The target is a bacterial HepT-like domain-containing protein.

Target sequence: MKKERLSFLLGYILSQEEEVKKIYREIQNINPEMKEKTIYLAYNLHNLYNASFFHKEILKRMSIEIPGIRPKVLSKESFIILNELRGFRYIFRHAYNYEIIPEKVNMLKEKITKNWSIVEEDLNNFKNWLKENLR

Starting minibinder sequence: ESEFARAFRELLREAKATAERYNFDPDEEEDEKDDGDDDEVDVDELFAGNDPALKRRRRKLMRYLLFQLFAEEPDQ

Folding the sequences together gives this model.
Amino acid sequence: MKKERLSFLLGYILSQEEEVKKIYREIQNINPEMKEKTIYLAYNLHNLYNASFFHKEILKRMSIEIPGIRPKVLSKESFIILNELRGFRYIFRHAYNYEIIPEKVNMLKEKITKNWSIVEEDLNNFKNWLKENLR
Amino acid sequence: ESEFARAFRELLREAKATAERYNFDPDEEEDEKDDGDDDEVDVDELFAGNDPALKRRRRKLMRYLLFQLFAEEPDQ
């Protein structure tokens, strides 16, 4: 395994984590009772996924451990949450003629906020794995 | 060219070979496709830039490296 690959990945993940945290704080601060903020909330949920380094094929593989070859990074709970963000990102990108439904946007916000600590823990474990394999 | 840039290009070449083997498209989920020539990328500028096009290109190229890390399948 080339340590340079792990070093580039760790540096990138640390950089993207700062951007992700900024977006997540913005999402937490949006009052769900302010319906005029629905599009702004949808935009931030879309950006939360885009600021990440995820991709459907990467998410799938990160959920499966192959001992000695690849680590399991994502719990089932994290995979579900990130996949729902990915699905919403697709809907948002194609929302030219689609209706953005405030209740569905708020339901996604609630689910993300309730479960984001699980995602953060899984990503911290991955960062630690990268650091240990750089020693 | 710096050693940093040379190391990245070598890793990227290997990661793209893996991506081709598995038909992985790092741009598939992007809002705008990156049309840049990866062989002519200024690696130092790539990691220093803040504009949206550089961010998309950086994300694309890092997805190659990340996919390679998770692409290995067990023999059999």
């Amino acid at each position: 395994m080339k340590k340079e690959r792990l070093s580039f990945l760790l540096g990138y993940i640390l950089s993207q984590e700062e951007e992700v945290k900024k977006i997540y704080r913005e999402i937490q601060n949006i009052n769900p009772e302010m319906k005029e903020k629905t599009i702004y909330l949808a935009y931030n949920l879309h950006n939360l996924y885009n600021a990440s380094f995820f991709h459907k094929e990467i998410l799938k593989r990160m959920s499966i451990e192959i001992p000695g070859i690849r680590p399991k990074v994502l719990s089932k709970e994290s995979f579900i949450i990130l996949n729902e963000l990915r699905g919403f990102r697709y809907i948002f990108r194609h929302a030219y003629n689609y209706e953005i439904i405030p209740e569905k946007v708020n339901m996604l916000k609630e689910k993300i906020t309730k479960n984001w600590s699980i995602v953060e823990e899984d990503l911290n474990n991955f960062k630690n794995w990268l650091k240990e394999n750089l020693r | 060219e710096s050693e940093f840039a040379r190391a990245f290009r070598e890793l990227l070449r290997e990661a793209k070979a893996t991506a081709e083997r598995y038909n992985f498209d790092p741009d598939e989920e992007e809002d705008e496709k990156d049309d840049g020539d990866d062989d002519e990328v200024d690696v130092d500028e790539l990691f220093a830039g803040n504009d949206p096009a550089l961010k998309r290109r950086r994300r694309k190229l890092m997805r190659y490296l990340l996919f390679q890390l998770f692409a290995e399948e067990p023999d059999q």

All structures and binding outcomes here are computed predictions, and none comes from an experiment.

## Step 1

The predicted effect of F4Y/F8L/E29D/E72D on binding is neutral, so the starting design remains the parent sequence. Binder Tyr4 and Leu8 still rest against target Phe8. The shorter Asp29 loses a salt bridge to target Arg86 while Asp72 gains one to target Arg5, and the two changes may offset each other.

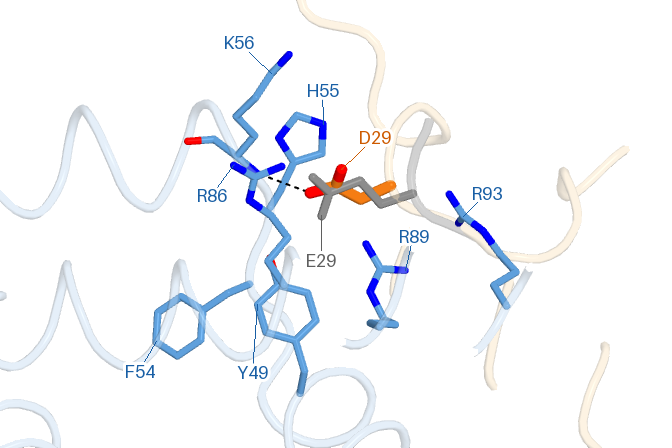
E29D beside target His55, Lys56 and Arg86, with the old side chain gray, the new one orange and target residues blue. The close-ups each come from a single predicted structure, whose polar contacts are dashed; only those that persist from model to model count as bonds in the text.

## Step 2

Relative to the parent sequence, Y22F/E28R is predicted to bind about the same and is set aside. Either ring at binder position 22 only grazes target Arg61. Reversing the charge at loop position 28 moves its salt bridge from target Lys56 to neighboring Glu57, so this patch seems to offer a partner for either charge.

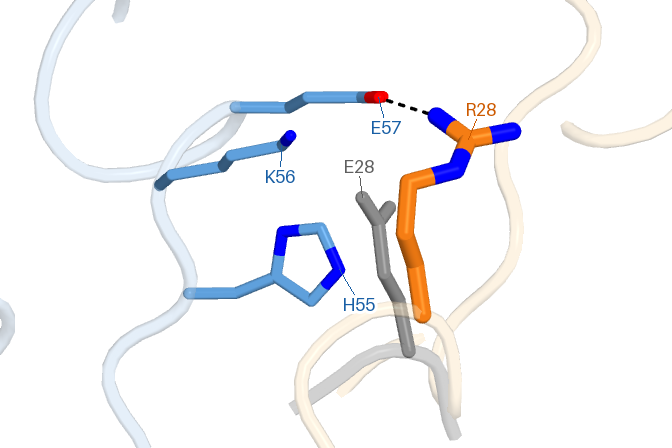
E28R with target His55, Lys56 and Glu57.

## Step 3

Against the parent sequence, L66F/Q68S is predicted to make a better binder, and both substitutions are carried forward. In binder helix 3, Phe66 keeps the leucine's contacts with target Leu9, Phe53 and Ile58, gives up Phe126, and reaches Tyr12 and Ile13. The ring may fill this hydrophobic pocket more fully. Binder Ser68 hydrogen-bonds to target Arg5, as glutamine did, and adds a bond through its backbone, so either substitution could be responsible.

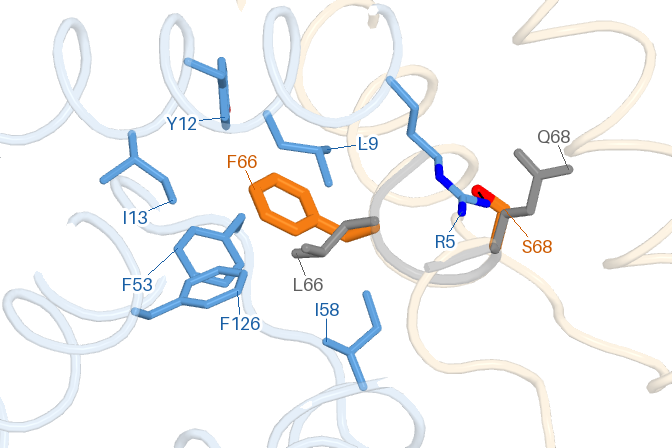
L66F/Q68S with target Arg5, Leu9, Tyr12, Ile13, Phe53 and Ile58.

## Step 4

Following F24K/E72I, the modelled complex shows greatly impaired binding, and the parent sequence stays. Binder Phe24 lies across target His55, Glu57 and Ile58, whereas lysine reaches only Glu57. The adjoining binder loop also loses polar bonds to target His55, Lys56 and Arg89. Ile72 preserves the glutamate's contacts, which points to the missing ring as the likelier cause, though it is not tested alone.

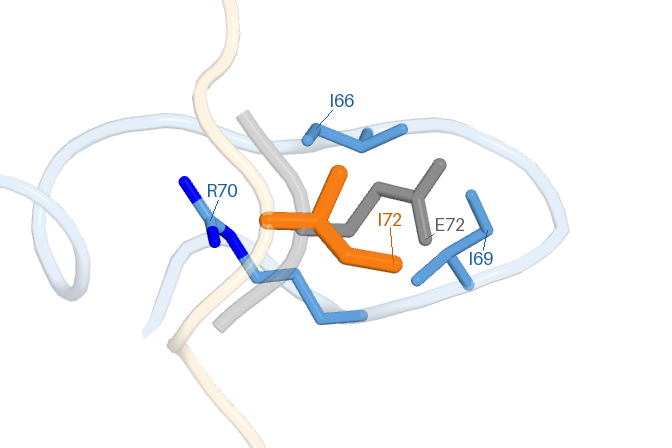
E72I with target Ile66, Ile69 and Arg70.

## Step 5

When E28R/E29D/K55V/F67M is introduced into the parent sequence, predicted binding declines, and the variant is dropped. In binder helix 3, Val55 cannot keep the lysine's salt bridge to target Glu19, and Met67 only brushes target Ile58, where phenylalanine covered Ile58 and Arg61. In the loop, Arg28 pairs with target Glu57, and Asp29 retains only the salt bridge to target Arg86. Several losses may contribute.

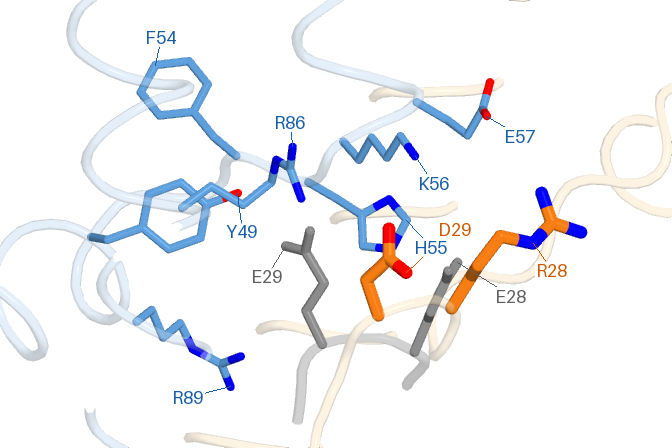
E28R/E29D with target His55, Lys56, Glu57 and Arg86.

## Step 6

The computed effect of L11D/E72L on binding is negative, and neither substitution is kept. Leu11, in binder helix 1, sits against target Glu4, Arg5 and Phe8. Aspartate forms salt bridges to target Lys2 and Arg5, but these may not repay the cost of stripping water from a charge beside an aromatic ring. Binder Leu72 makes the same contacts as the glutamate.

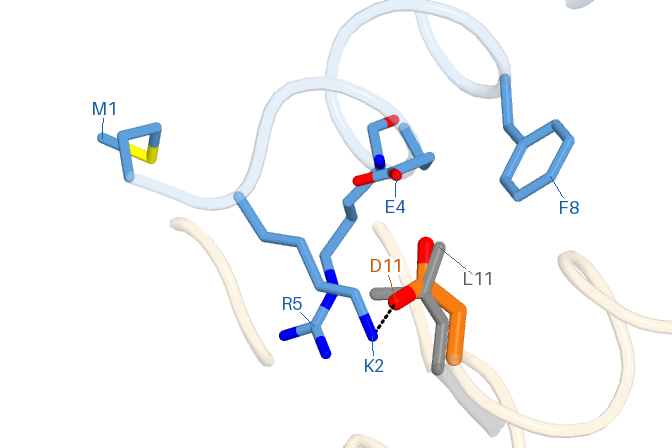
L11D with target Lys2, Glu4, Arg5 and Phe8.

## Step 7

Relative to the parent sequence, Y22W/F66Y/L69D/E73Y is expected to bind far worse and is discarded. The binder cannot be placed reliably, so its new contacts are unknown. In the parent, Leu69 nestles among target Leu6, Leu9, Phe126 and Trp129, a poor environment for a carboxylate. That is a plausible cause, but the added hydroxyl at binder position 66 or the other substitutions could also matter.

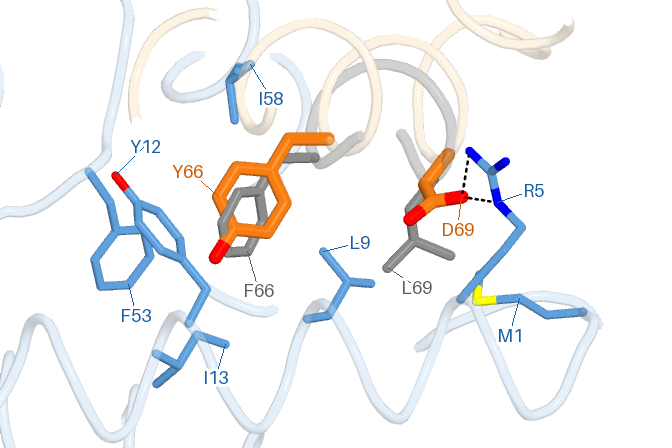
F66Y/L69D with target Arg5, Leu9, Tyr12 and Phe53.

## Step 8

Following Y22L/E29D, the complex shows essentially unchanged predicted binding, and the parent sequence stands. Binder Leu22, like the tyrosine, hardly meets target Arg61. Asp29 loses the salt bridge to target Arg86 but keeps hydrogen bonds to Tyr49 and the Lys56 backbone. Binder Glu72 gains a salt bridge to target Arg5, perhaps compensating.

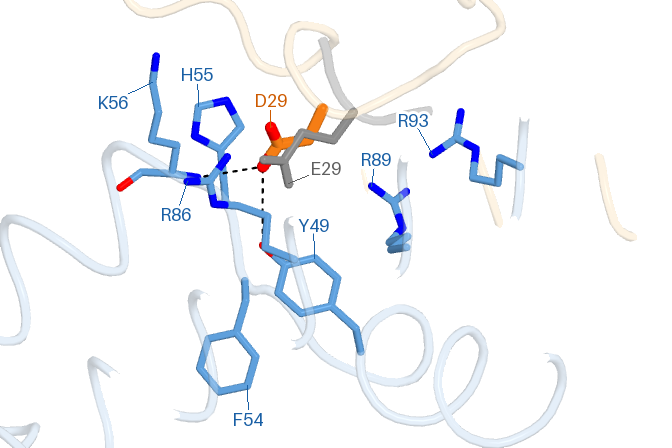
E29D with target Tyr49, Lys56 and Arg86.

## Step 9

Against the parent sequence, L11Y/F67Q is predicted to leave a much poorer binder and is not adopted. No reliable bound arrangement emerges, so only the old contacts offer clues. Tyrosine may be too bulky for the space binder Leu11 occupies beside target Arg5 and Phe8, while glutamine removes the ring that covered target Ile58 and Arg61.

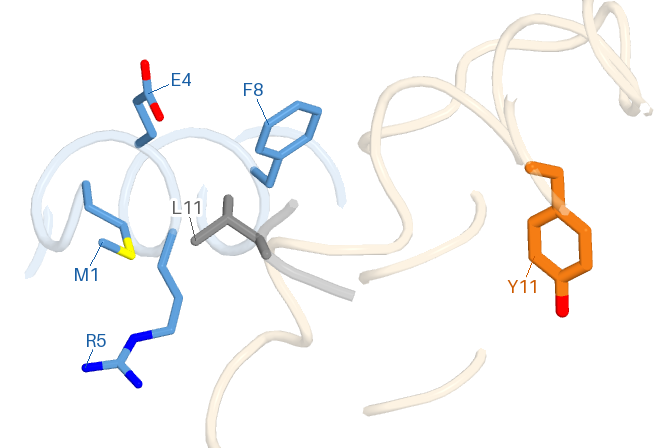
L11Y laid onto the parent's pose, with target Glu4, Arg5 and Phe8.

## Step 10

When F4A/E28H is introduced, predicted binding holds steady, and the parent sequence is retained. Binder Ala4 has little of the phenylalanine's contact with target Phe8, and His28 trades the salt bridge to target Lys56 for packing against His55. Neither original contact appears essential.

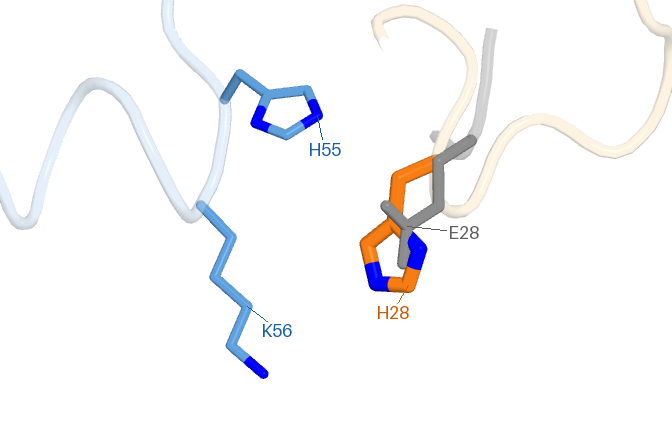
E28H with target His55 and Lys56.

## Step 11

The predicted effect of E30R/M62L on binding is negative, so the pair is left behind. Binder Glu30 forms a salt bridge with target Arg89, whereas arginine finds no stable partner, and the neighboring loop contacts rearrange. In helix 3, Leu62 keeps the methionine's contact with target Tyr12 but loses Leu9. Charge repulsion and the shorter reach of leucine are both possible causes.

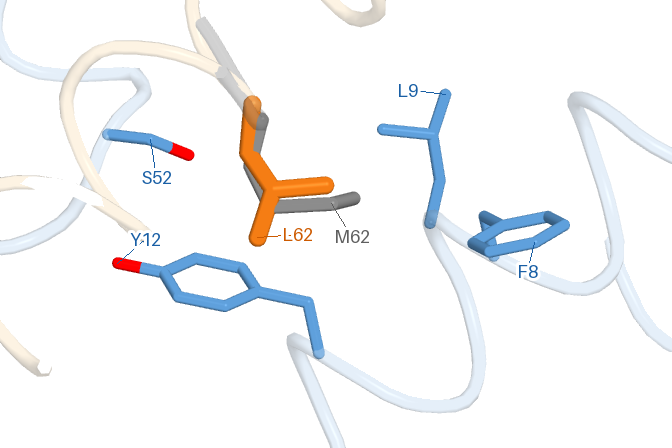
M62L with target Phe8, Leu9 and Tyr12.

## Step 12

Relative to the parent sequence, E29D/F66L is predicted to bind about the same and is not kept. Binder Leu66 gives up target Tyr12 and Ile13 and regains Phe126, while Asp29 shifts its salt bridge from target Arg86 to Arg89. Leucine is tolerated in this context, which cautions against crediting Phe66 alone for step 3.

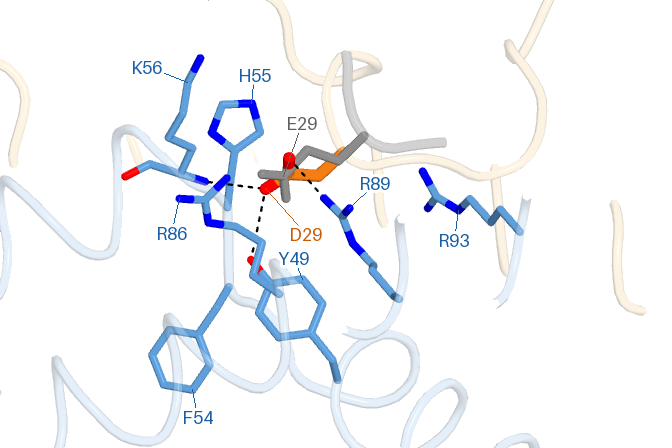
E29D with target Tyr49, Arg86 and Arg89.

## Step 13

E29D/L69F is predicted to give a better binder than the parent sequence, and the variant becomes the new parent. Phe69, in binder helix 3, keeps the leucine's contacts with target Arg5, Leu6, Leu9, Phe126 and Trp129 and adds Arg70. Asp29 loses the salt bridge to target Arg86, while binder Asp31 gains bonds to target His46 and Arg89. Earlier variants containing E29D bring no gain, so a fuller fit of Phe69 in its partly aromatic pocket is a reasonable but unproven explanation.

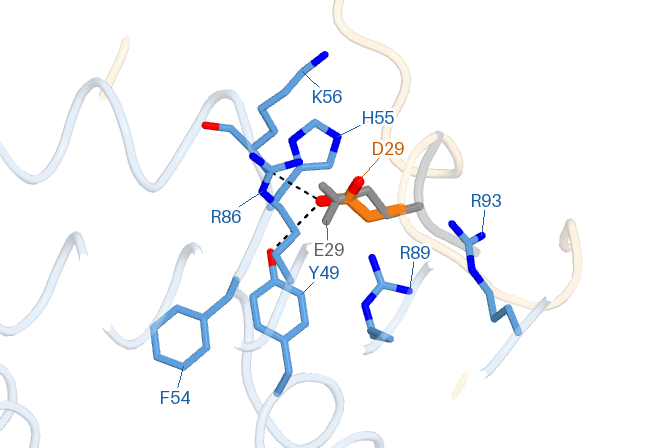
E29D with target His55, Arg86, Arg89 and Arg93.

## Step 14

Following E20A/D27E/G49S/R59K, the modelled complex shows improved binding, and all four substitutions enter the parent sequence. Binder positions 20, 27 and 49 have no lasting target contact before or after. Lys59, in helix 3, keeps the arginine's hydrogen bond to the backbone of target Asn50 but loses the packing there. Binder Arg63 gains contact with target Phe53, and Asp29 sheds much of its network. The contacts do not explain the gain.

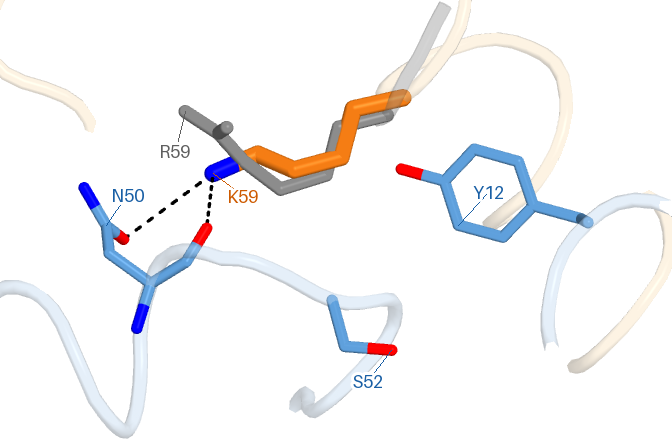
R59K with target Tyr12, Asn50 and Ser52.

## Step 15

When D29N/F66E is introduced into the parent sequence, predicted binding declines sharply, and the variant is rejected. It has no dependable placement on the target. In the parent, Asp29 bonds only through its backbone, which asparagine could also do. A charge at binder position 66, among target Leu9, Ile13, Phe53 and Ile58, is therefore the more plausible problem.

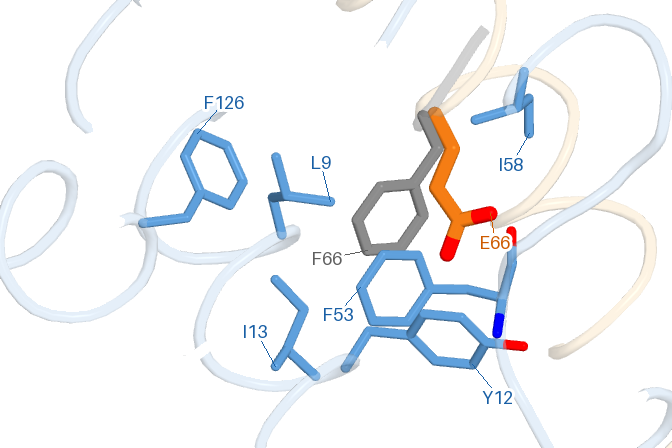
F66E with target Leu9, Tyr12, Ile13, Phe53 and Ile58.

## Step 16

The computed effect of F4R/D25L on binding is neutral, leaving the parent sequence in place. Binder Arg4 still leans on target Phe8, and Leu25 keeps the backbone hydrogen bond to target His55, which needs no particular side chain. Further along the binder loop, Glu28 gains contacts as Asp29 and Asp31 lose some.

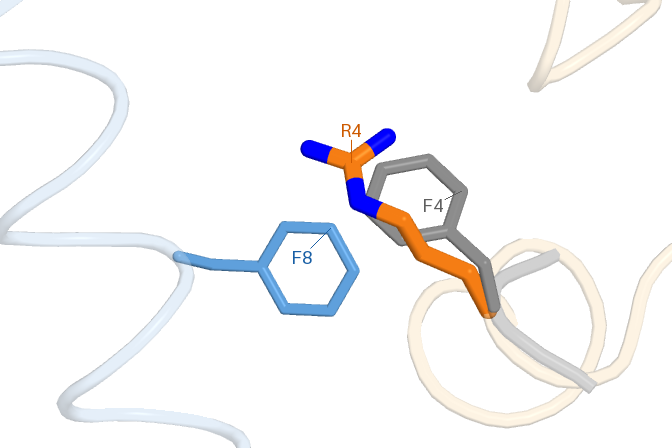
F4R with target Phe8.

## Step 17

Relative to the parent sequence, K59S/F67N is expected to bind far worse and is dropped. Binder Phe67 spans target Glu57, Ile58 and Arg61, but the small, polar asparagine touches only Ile58. Position 59 exchanges its hydrogen bond to target Asn50 for one to Gln16. Loss of the ring's broad surface would fit steps 5 and 9 too, although Ser59 may contribute.

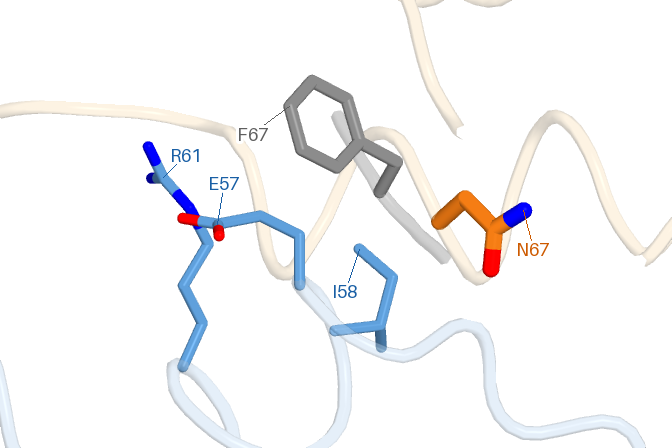
F67N with target Glu57, Ile58 and Arg61.

## Step 18

Against the parent sequence, F47M/F66L is predicted to leave a much poorer binder and is not carried forward. Met47, in binder helix 2, scarcely reaches target Phe8, against which the phenylalanine rested. Leu66 holds target Leu9 and Phe53 but loses Tyr12, Ile13 and Ile58. Since F66L is tolerated in step 12, the loss may reflect Met47, the changed parent, or thinner packing at both sites together.

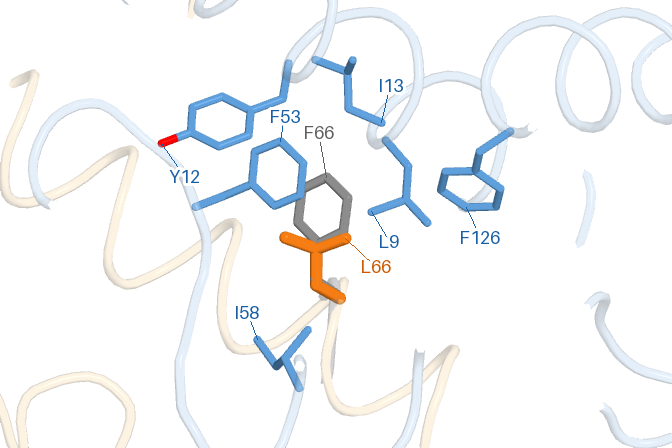
F66L with target Leu9, Tyr12, Ile13, Phe53 and Ile58.

## Step 19

Following E30Q/F67Y, the modelled complex shows severely impaired binding, and the parent sequence stays. Binder Gln30 loses the salt bridge to target Arg89 and makes a backbone hydrogen bond to Arg93. Tyr67 keeps target Ile58 but loses Glu57 and Arg61. The hydroxyl may displace the ring, though its effect cannot be separated from that of the lost charge.

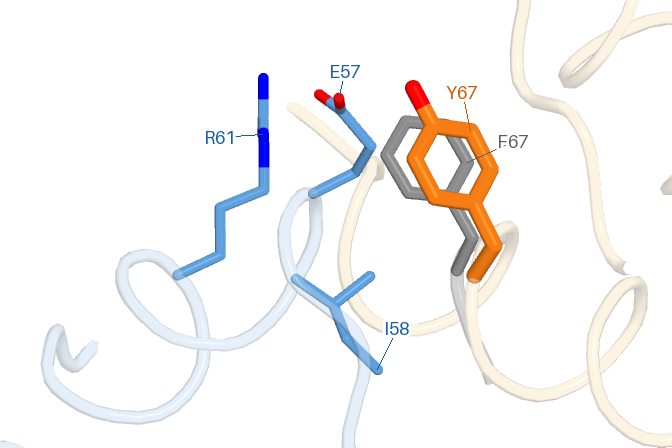
F67Y with target Glu57, Ile58 and Arg61.

## The resulting design

The best design comes from step 14. It carries E20A/D27E/E29D/G49S/R59K/L66F/Q68S/L69F and is predicted to bind far better than the start, with a confidently modelled interface.

Final sequence: ESEFARAFRELLREAKATAARYNFDPEEDEDEKDDGDDDEVDVDELFASNDPALKRRRKKLMRYLFFSFFAEEPDQ

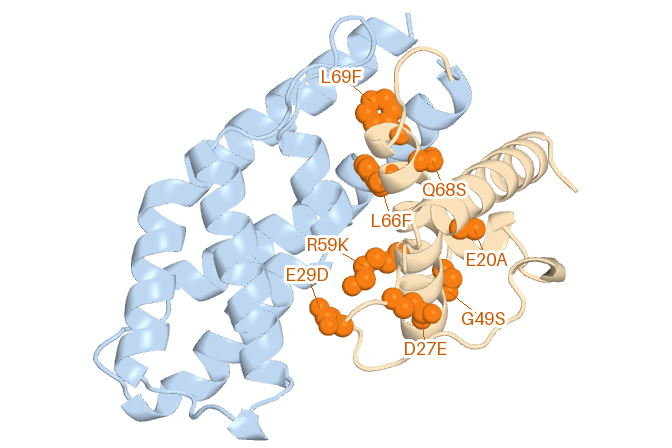
The final complex, with the target pale blue, the binder pale orange and side chains that differ from the start as orange spheres.

## What the predictions favor

The predictions favor a hydrophobic face on binder helix 3. Phe66 sits among target Leu9, Tyr12, Ile13, Phe53 and Ile58, and Phe69 against target Leu6, Leu9, Phe126 and Trp129. Phe67 covers target Glu57, Ile58 and Arg61, and every variant replacing it fares worse, even with tyrosine. Binder Phe70 and Arg63 also make broad contacts but are never varied.

Around this core, the favored binder keeps Leu11, Phe47 and Met62 against target Phe8, and Phe24 across target His55 and Ile58. Its acidic Glu30 and Asp31 pair with target Arg89 and Arg93. Binder positions 4, 22, 25 and 28 appear more tolerant.

Because substitutions always come in groups, these preferences are inferences. They argue against acidic residues at binder positions 11, 66 and 69, against removing the charge of Glu30, and against giving up phenylalanine at 24, 47 or 67.